Client: The target is a helix-turn-helix domain-containing protein from Alphaproteobacteria.

Target sequence: MFSDSLQMMPMMAVMLEEMEDKREAVAARLKRVREILRLEKKEFAERAGLSMQTYGPFEGGTRDLSLQSAKRLRKTYGLSLEFLYFGMTDDLPTRISKEL

Starting minibinder: SEEAEGELIEPIAELEALKKVLAKHGLELVKTKEENVYELNIDGITVTVYVKPAPDYGPKAKRIILKPIKGTTKKEFDKVIKKFFKLLNEL

The two are predicted to dock like this:
């Protein structure tokens, strides 16, 4: 009983778990950068042109980071899209990369 | 060489806008047998692209998910990721 349903949709079940892990990983990277810069959530968001209503859920891990918001964070803080979405650290400002 | 496995990218974009940027660079999302599943080849490296609704961001918004195919090395997948994100900057 259990194995038949899981075998019929193994790719979907794996993808759902990986997507939840990715959302949490994005949230953790955002929080770590903010802590490195010693900013409160509101200031961190506002400097990037984001309201707390928009930003809070990204760092809280309750909403997927939108591309629009990611591009604003990149412009403001130098956070590459591949860092935000995938965790690549090779193209970040030194003040951030050295403390990650 | 270490194989890329279980890695996903999940940006949210309008699919038709993404297709236009890809076409501008000679790239195409090639349909598969599965609805909302495509293949994308960048510099000879193929990845699977899953397209899911993102209704919390609007009716045209999609979650665009890249996953390496079996046998893709981590170095190969990293190359695709970097090129793909350069294309996303054009959206």
């Amino acid at each position: 009983m259990f194995s038949d349903s899981l075998q019929m949709m193994p790719m979907m079940a794996v993808m759902l778990e990986e997507m939840e892990d990715k959302r949490e990983a994005v949230a953790a990277r955002l929080k770590r950068v903010r802590e490195i810069l010693r900013l409160e959530k509101k200031e961190f968001a506002e400097r990037a042109g984001l309201s707390m209503q928009t930003y809070g859920p990204f760092e809280g891990g309750t909403r997927d980071l939108s591309l629009q918001s990611a591009k604003r964070l990149r412009k403001t803080y130098g956070l590459s899209l591949e860092f935000l979405y995938f965790g690549m650290t090779d193209d970040l400002p030194t003040r951030i990369s050295k403390e990650l | 060489s270490e194989e890329a496995e279980g890695e996903l990218i999940e940006p949210i974009a309008e699919l038709e806008a993404l297709k236009k940027v890809l076409a501008k660079h000679g790239l195409e999302l090639v349909k598969t047998k599965e609805e909302n599943v495509y293949e994308l080849n960048i510099d000879g490296i193929t990845v699977t692209v899953y397209v899911k609704p993102a209704p919390d961001y609007g009716p045209k918004a999609k979650r665009i998910i890249l996953k390496p195919i079996k046998g893709t090395t981590k170095k190969e997948f990293d190359k695709v990721i970097k090129k793909f994100f350069k294309l996303l900057n054009e959206l």

Consultant: Every structure and binding effect discussed here is a computed prediction, not a measurement.

Client: For the first trial, would F85L strengthen the binder's grip?

Consultant: No, the predicted grip is far weaker. Phe85, in the binder's second helix, rests against target Leu81, Glu82 and Tyr85. Leucine yields no reliable pose, suggesting that this design depends on the larger ring.

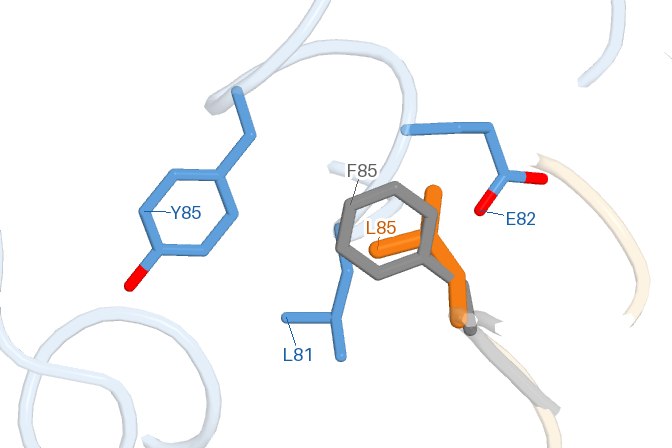
F85L overlaid on the earlier pose by target Leu81, Glu82 and Tyr85, with the old side chain gray, the new orange and target residues blue. Here and below, any dashes link polar atoms that lie close in one sampled model; the text follows the consensus of the predictions, so the two can differ.

Client: Claim: D56Q/F85Y binds better than the baseline. Agree or disagree?

Consultant: Disagree; predicted binding is far worse, with no dependable pose. The mutations remove the charge pairing binder loop residue Asp56 with target Arg63 and add a hydroxyl to binder Phe85. Either could be responsible.

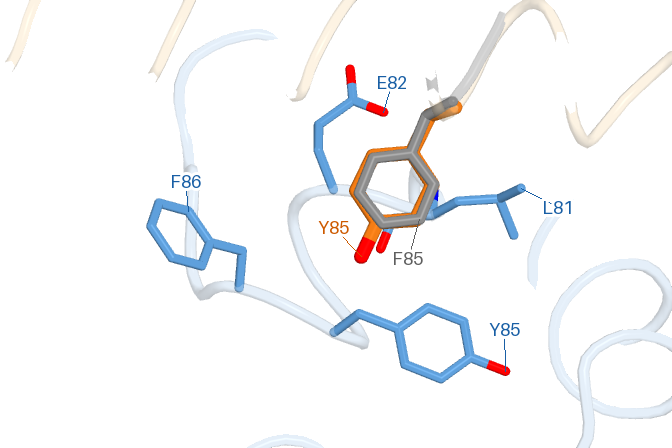
F85Y overlaid on the earlier pose by target Leu81, Glu82, Tyr85 and Phe86.

Client: Suppose I introduce N89L. What happens to binding?

Consultant: Predicted binding increases greatly, making this the baseline. Asn89, in the binder's second helix, hydrogen-bonds to target Lys71 and Arg74. In a shifted pose, leucine lies against target Arg74 and Leu81, while binder Phe85 also reaches target Phe86. Nonpolar packing seems to suit this patch better.

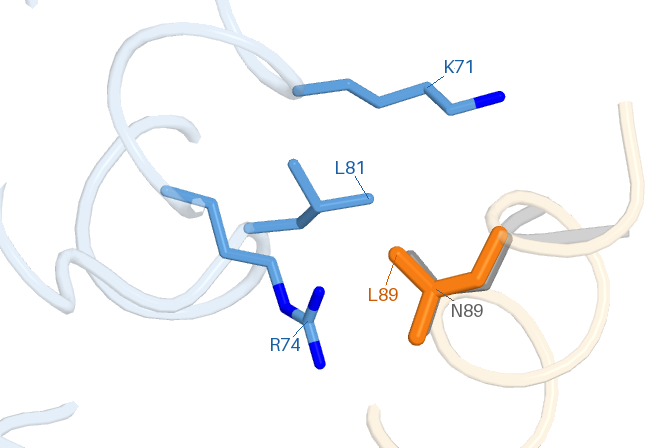
N89L with target Lys71, Arg74 and Leu81.

Client: Tell me whether A4E/K82R leaves binding better or worse.

Consultant: Worse, as modelled. Binder loop residue Ala4 grazes target Lys22 and Phe86, whereas glutamate finds no stable partner. In the second helix, Arg82 keeps lysine's contact with target Met88 and salt bridge to Asp90. The pose moves and binder Tyr50 leaves target Met15, but neither mutation can be singled out.

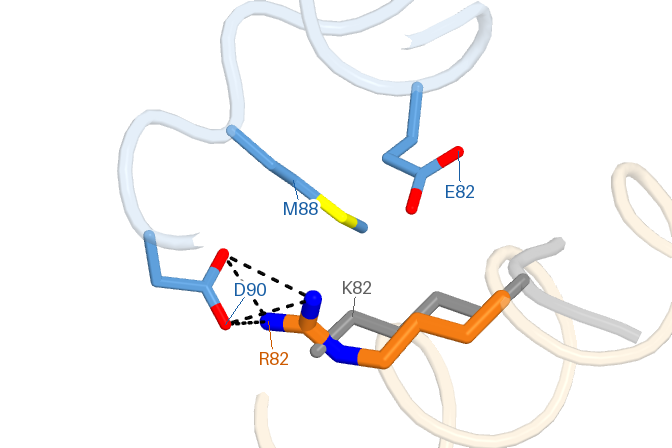
K82R with target Glu82, Met88 and Asp90.

Client: Does D56E strengthen or weaken the complex?

Consultant: It greatly weakens the predicted complex, leaving the pose uncertain. In the baseline, binder Asp56 has a backbone hydrogen bond with target Arg63. Glutamate keeps the charge and adds just a methylene, so the contacts don't explain the drop.

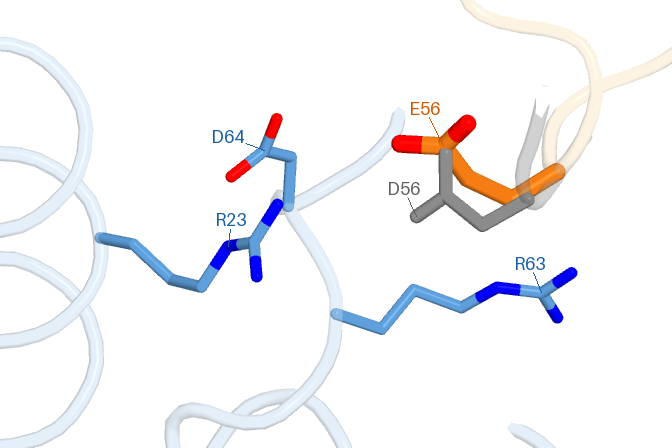
D56E overlaid on the earlier pose by target Arg23, Arg63 and Asp64.

Client: Would E7N/L91D strengthen the grip?

Consultant: No, it weakens the modelled grip. Binder loop position 7 moves from target Met19 to Lys22 and Phe86 as the pose shifts. At the binder's tail, Leu91 covers target Leu67, while aspartate only brushes Lys71. Losing that hydrophobic cover may contribute.

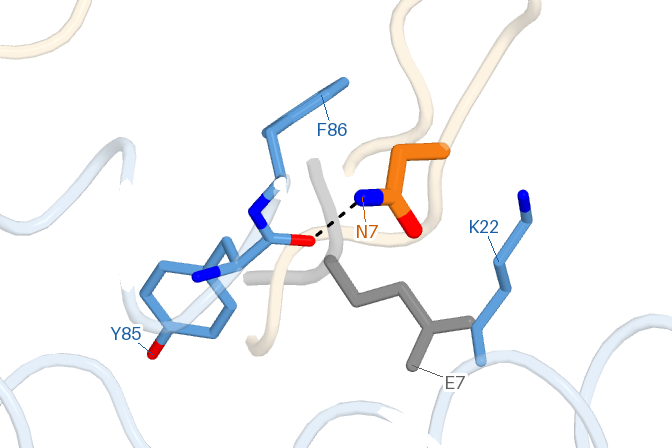
E7N by target Lys22, Tyr85 and Phe86, with the old binder overlaid on the new pose.

Client: Claim: F85S/L88F beats the baseline. Agree?

Consultant: Disagree; expected binding is far worse, and no trustworthy pose emerges. In the binder's second helix, serine removes the ring lying against target Leu81, Glu82, Tyr85 and Phe86, while phenylalanine adds bulk beside target Leu67. A cavity, crowding or both could be the cause.

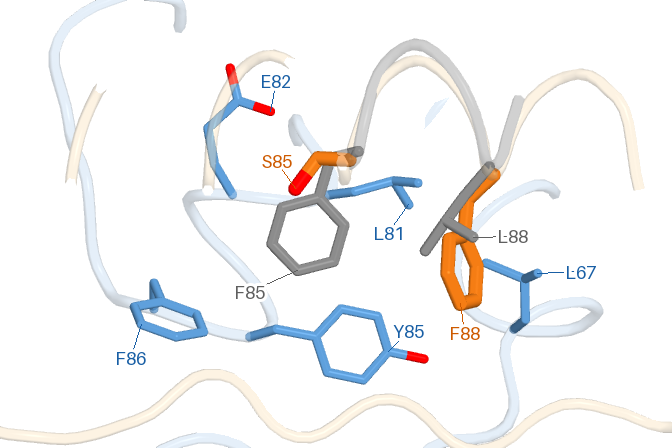
F85S/L88F overlaid on the earlier pose by target Leu67, Leu81, Glu82, Tyr85 and Phe86.

Client: What happens if I introduce K67T/L91D?

Consultant: Predicted binding decreases sharply. Lys67, on the binder's fourth strand, touches target Met15 and forms a salt bridge with Glu18. The short, neutral threonine keeps neither, and binder Asp91 gives up target Leu67. Both losses plausibly matter.

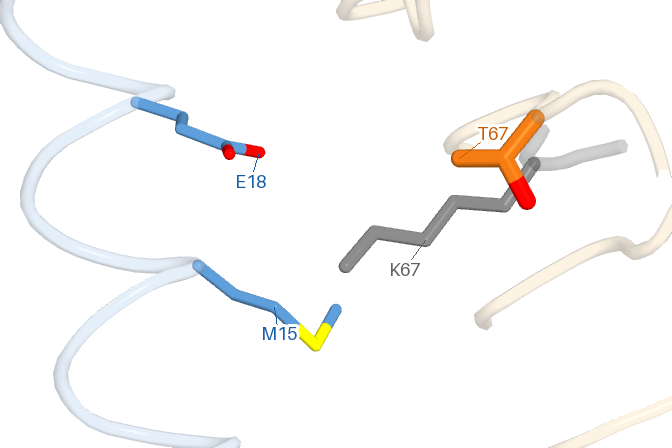
K67T with target Met15 and Glu18.

Client: Is binding better or worse with F85L/L89E?

Consultant: Far worse in the prediction, with no settled pose. Binder position 85 loses its ring, and position 89 puts a charge where leucine meets target Arg74 and Leu81. Glutamate could in principle pair with arginine, but both mutations probably erode nonpolar packing.

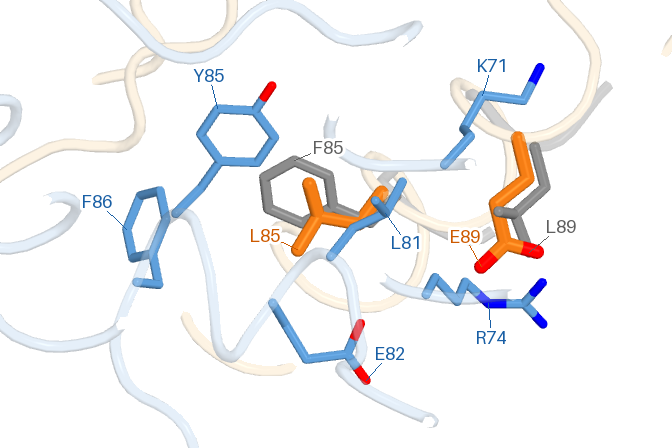
F85L/L89E overlaid on the earlier pose by target Lys71, Arg74, Leu81, Glu82, Tyr85 and Phe86.

Client: Does E5F/E7W strengthen or weaken the complex?

Consultant: Neither, as computed, so the baseline stays. The binder's loop glutamates sit near like charges, target Glu18 and Asp64 respectively. Phe5 only skims target Tyr85 and Phe86, while position 7 trades target Met19 for packing and a hydrogen bond with Asp64. Gains and losses may cancel.

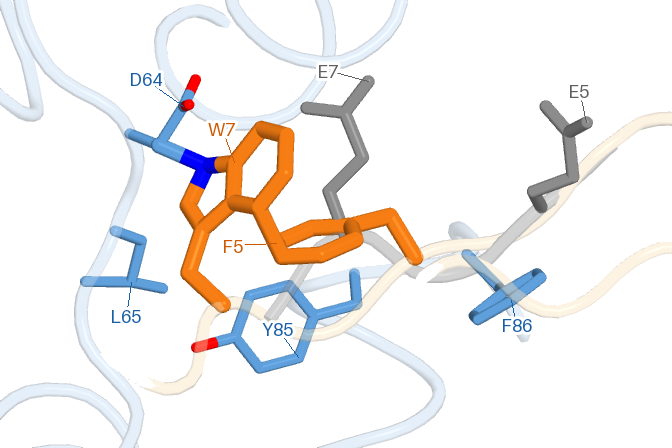
E5F/E7W by target Asp64, Leu65, Tyr85 and Phe86, with the old binder overlaid on the new pose.

Client: Would L91Q tighten the grip?

Consultant: No, it loosens the predicted grip. The polar glutamine loses the tail's contact with target Leu67, and binder Leu88 also leaves that residue as the pose shifts. Target Leu67 apparently prefers hydrophobic neighbors.

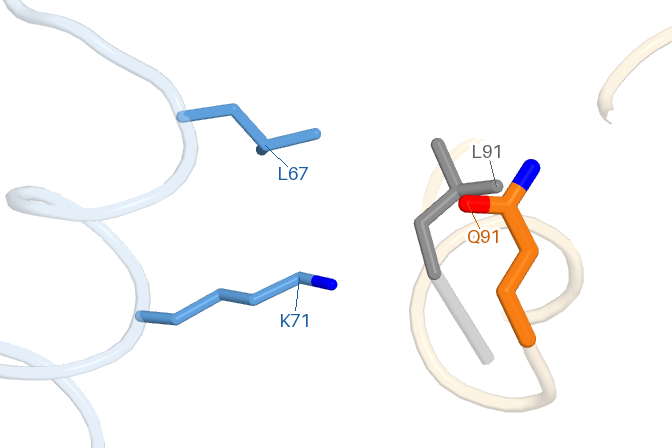
L91Q with target Leu67 and Lys71.

Client: Claim: E7W/E10V is a better binder. Agree or disagree?

Consultant: Agree; it is predicted to bind far better and becomes the baseline. In a shifted pose, binder Trp7 lies along target Glu18, Met19 and Lys22, with hydrogen bonds to Glu18 and, through the backbone, Lys22. On the first strand, Val10 keeps glutamate's contact with target Leu67 and adds Tyr85. Since E5F/E7W makes little difference, valine or the pairing may be what helps.

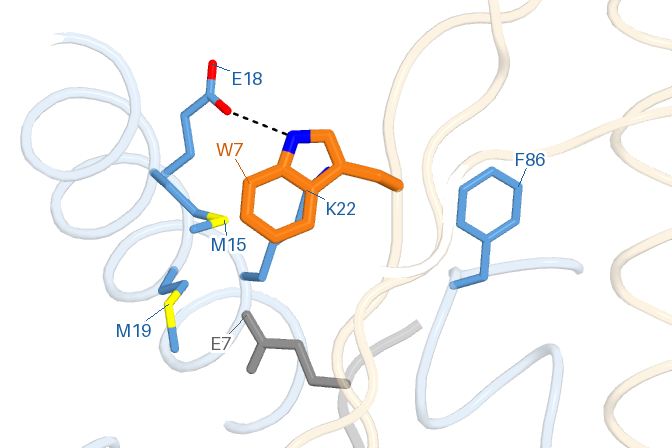
E7W by target Met15, Glu18, Met19, Lys22 and Phe86, with the old binder overlaid on the new pose.

Client: Suppose I add D56E/L88M. What happens?

Consultant: Predicted binding increases, and both mutations join the baseline. Binder position 56 loses its salt bridge and backbone hydrogen bond with target Arg63 and sits near Asp64, which looks unfavorable. Binder Met88 keeps leucine's contact with target Leu67, and binder Ile12 joins it there. Flexible methionine may fit better, but no trial isolates it.

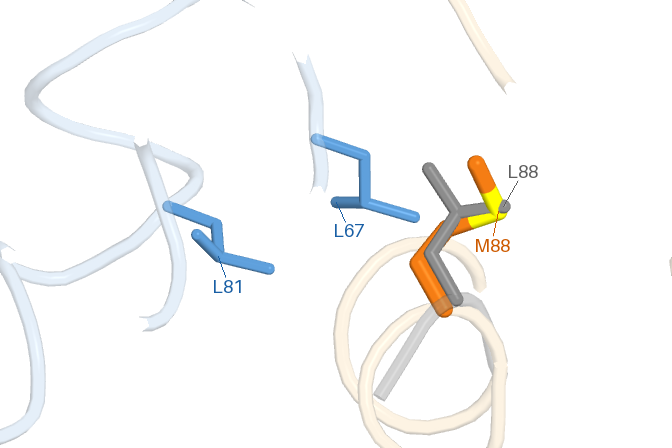
L88M with target Leu67 and Leu81.

Client: Tell me whether I12W/F85L binds better or worse.

Consultant: Worse, by prediction. Ile12, on the binder's first strand, sits against target Leu67, which tryptophan hardly reaches. Binder Leu85 retains target Leu81 and Glu82 but loses Tyr85, and binder Val10 loses its packing too. The hydrophobic interface appears to loosen.

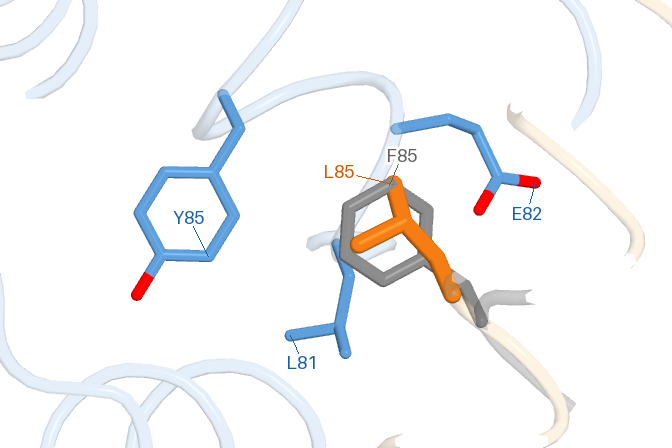
F85L with target Leu81, Glu82 and Tyr85.

Client: Does Y57D/F85L strengthen or weaken the complex?

Consultant: Neither; modelled binding is about equal, and the baseline stands. Binder loop residue Tyr57 rests on target Arg63 and Ser66 and hydrogen-bonds to the Asp64 backbone. Aspartate instead forms a salt bridge with target Arg63, though close to Asp64. That bridge, or repacking around binder Trp7 and Leu8, may offset Leu85 losing target Tyr85.

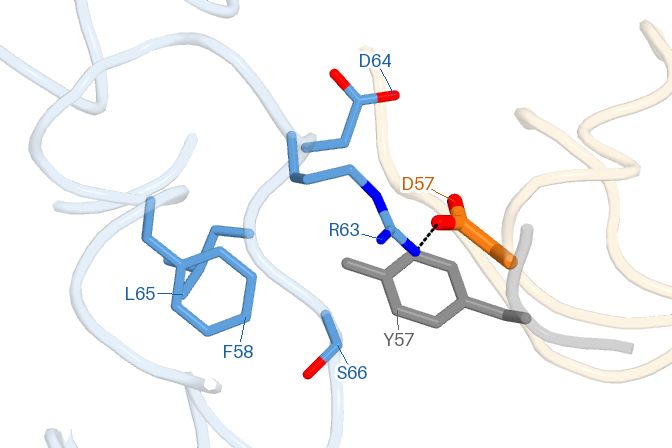
Y57D with target Phe58, Arg63, Asp64, Leu65 and Ser66.

Client: Would Y57R/I81F strengthen the grip?

Consultant: No, the expected grip is far weaker, with no credible pose. Arginine at binder position 57 could repel target Arg63. Phenylalanine could also crowd the spot where Ile81, in the second helix, meets target Phe86 and Met88.

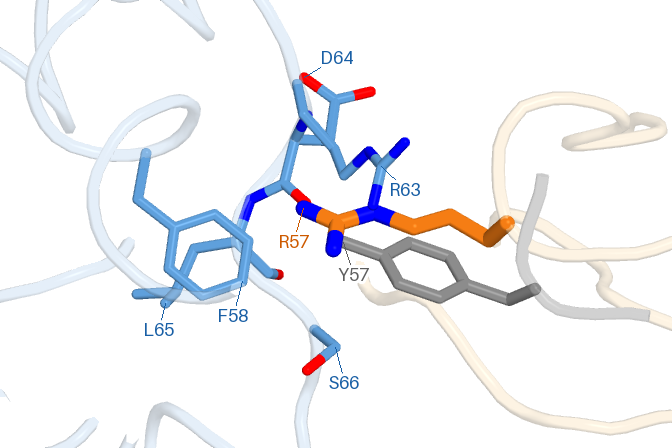
Y57R overlaid on the earlier pose by target Phe58, Arg63, Asp64, Leu65 and Ser66.

Client: Claim: L8V/L91M improves on the baseline. Agree?

Consultant: Disagree; predicted binding is about equal, so neither is kept. On the binder's first strand, Val8 retains target Phe86 and adds Tyr85, while Met91 still covers target Leu67. Both swaps preserve hydrophobic character, which probably explains the tolerance.

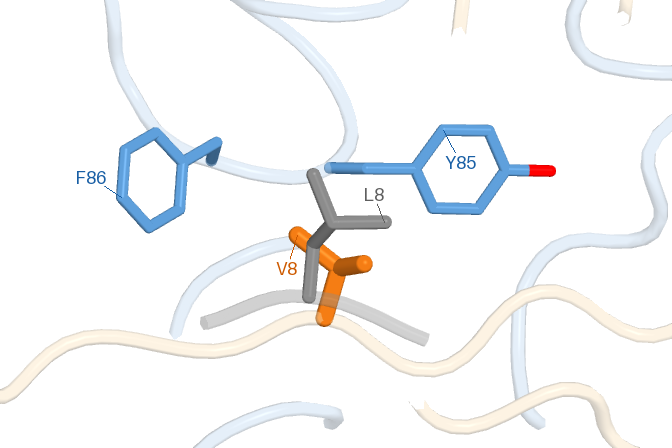
L8V with target Tyr85 and Phe86.

Client: What happens to binding with Y57N?

Consultant: It is predicted to decrease. Asparagine merely grazes target Ser66, losing tyrosine's packing on target Arg63 and hydrogen bond to the Asp64 backbone. It seems to lack both tyrosine's reach and aspartate's compensating charge.

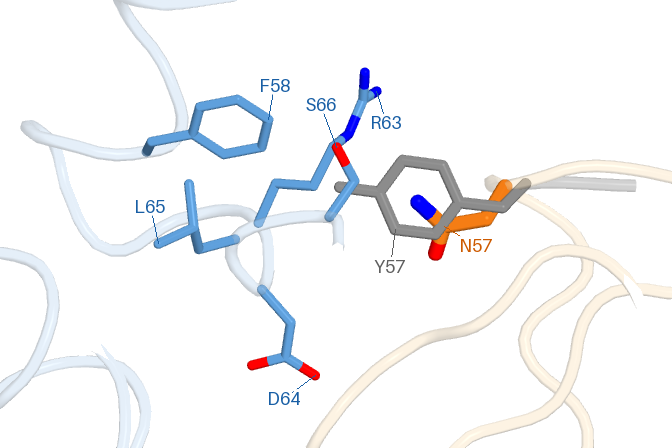
Y57N with target Phe58, Arg63, Asp64, Leu65 and Ser66.

Client: Which design is best overall?

Consultant: The one carrying E7W/E10V/D56E/L88M/N89L, which has a confidently modelled interface and is predicted to bind far better than the start.

Final sequence: SEEAEGWLIVPIAELEALKKVLAKHGLELVKTKEENVYELNIDGITVTVYVKPAPEYGPKAKRIILKPIKGTTKKEFDKVIKKFFKLMLEL

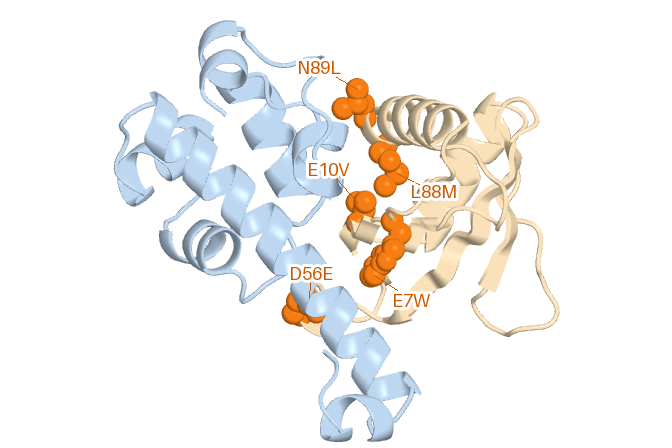
The final complex, with the target pale blue, the binder pale orange and side chains that differ from the start as orange spheres.

Client: What does this target want from a binder?

Consultant: The predictions favor broad hydrophobic packing. On the binder's second helix, that means Ile81 against target Phe86 and Met88, Phe85 against target Leu81 and Tyr85, and Leu89 against target Arg74 and Leu81. Phenylalanine is the safest choice at binder position 85, where leucine breaks even only alongside Y57D. Target Leu67 is best surrounded by nonpolar side chains, here binder Val10, Ile12, Met88 and Leu91, with methionine apparently tolerated at 91.

They also favor binder Trp7, when paired with Val10, along target Glu18, Met19 and Lys22, and tyrosine, or possibly aspartate, at binder position 57 facing target Arg63. They disfavor polar or charged residues at binder positions 89 and 91, and asparagine at 57. Arginine at 57 and bulky aromatics at 12, 81 and 88 also look risky, though that evidence comes only from paired mutations.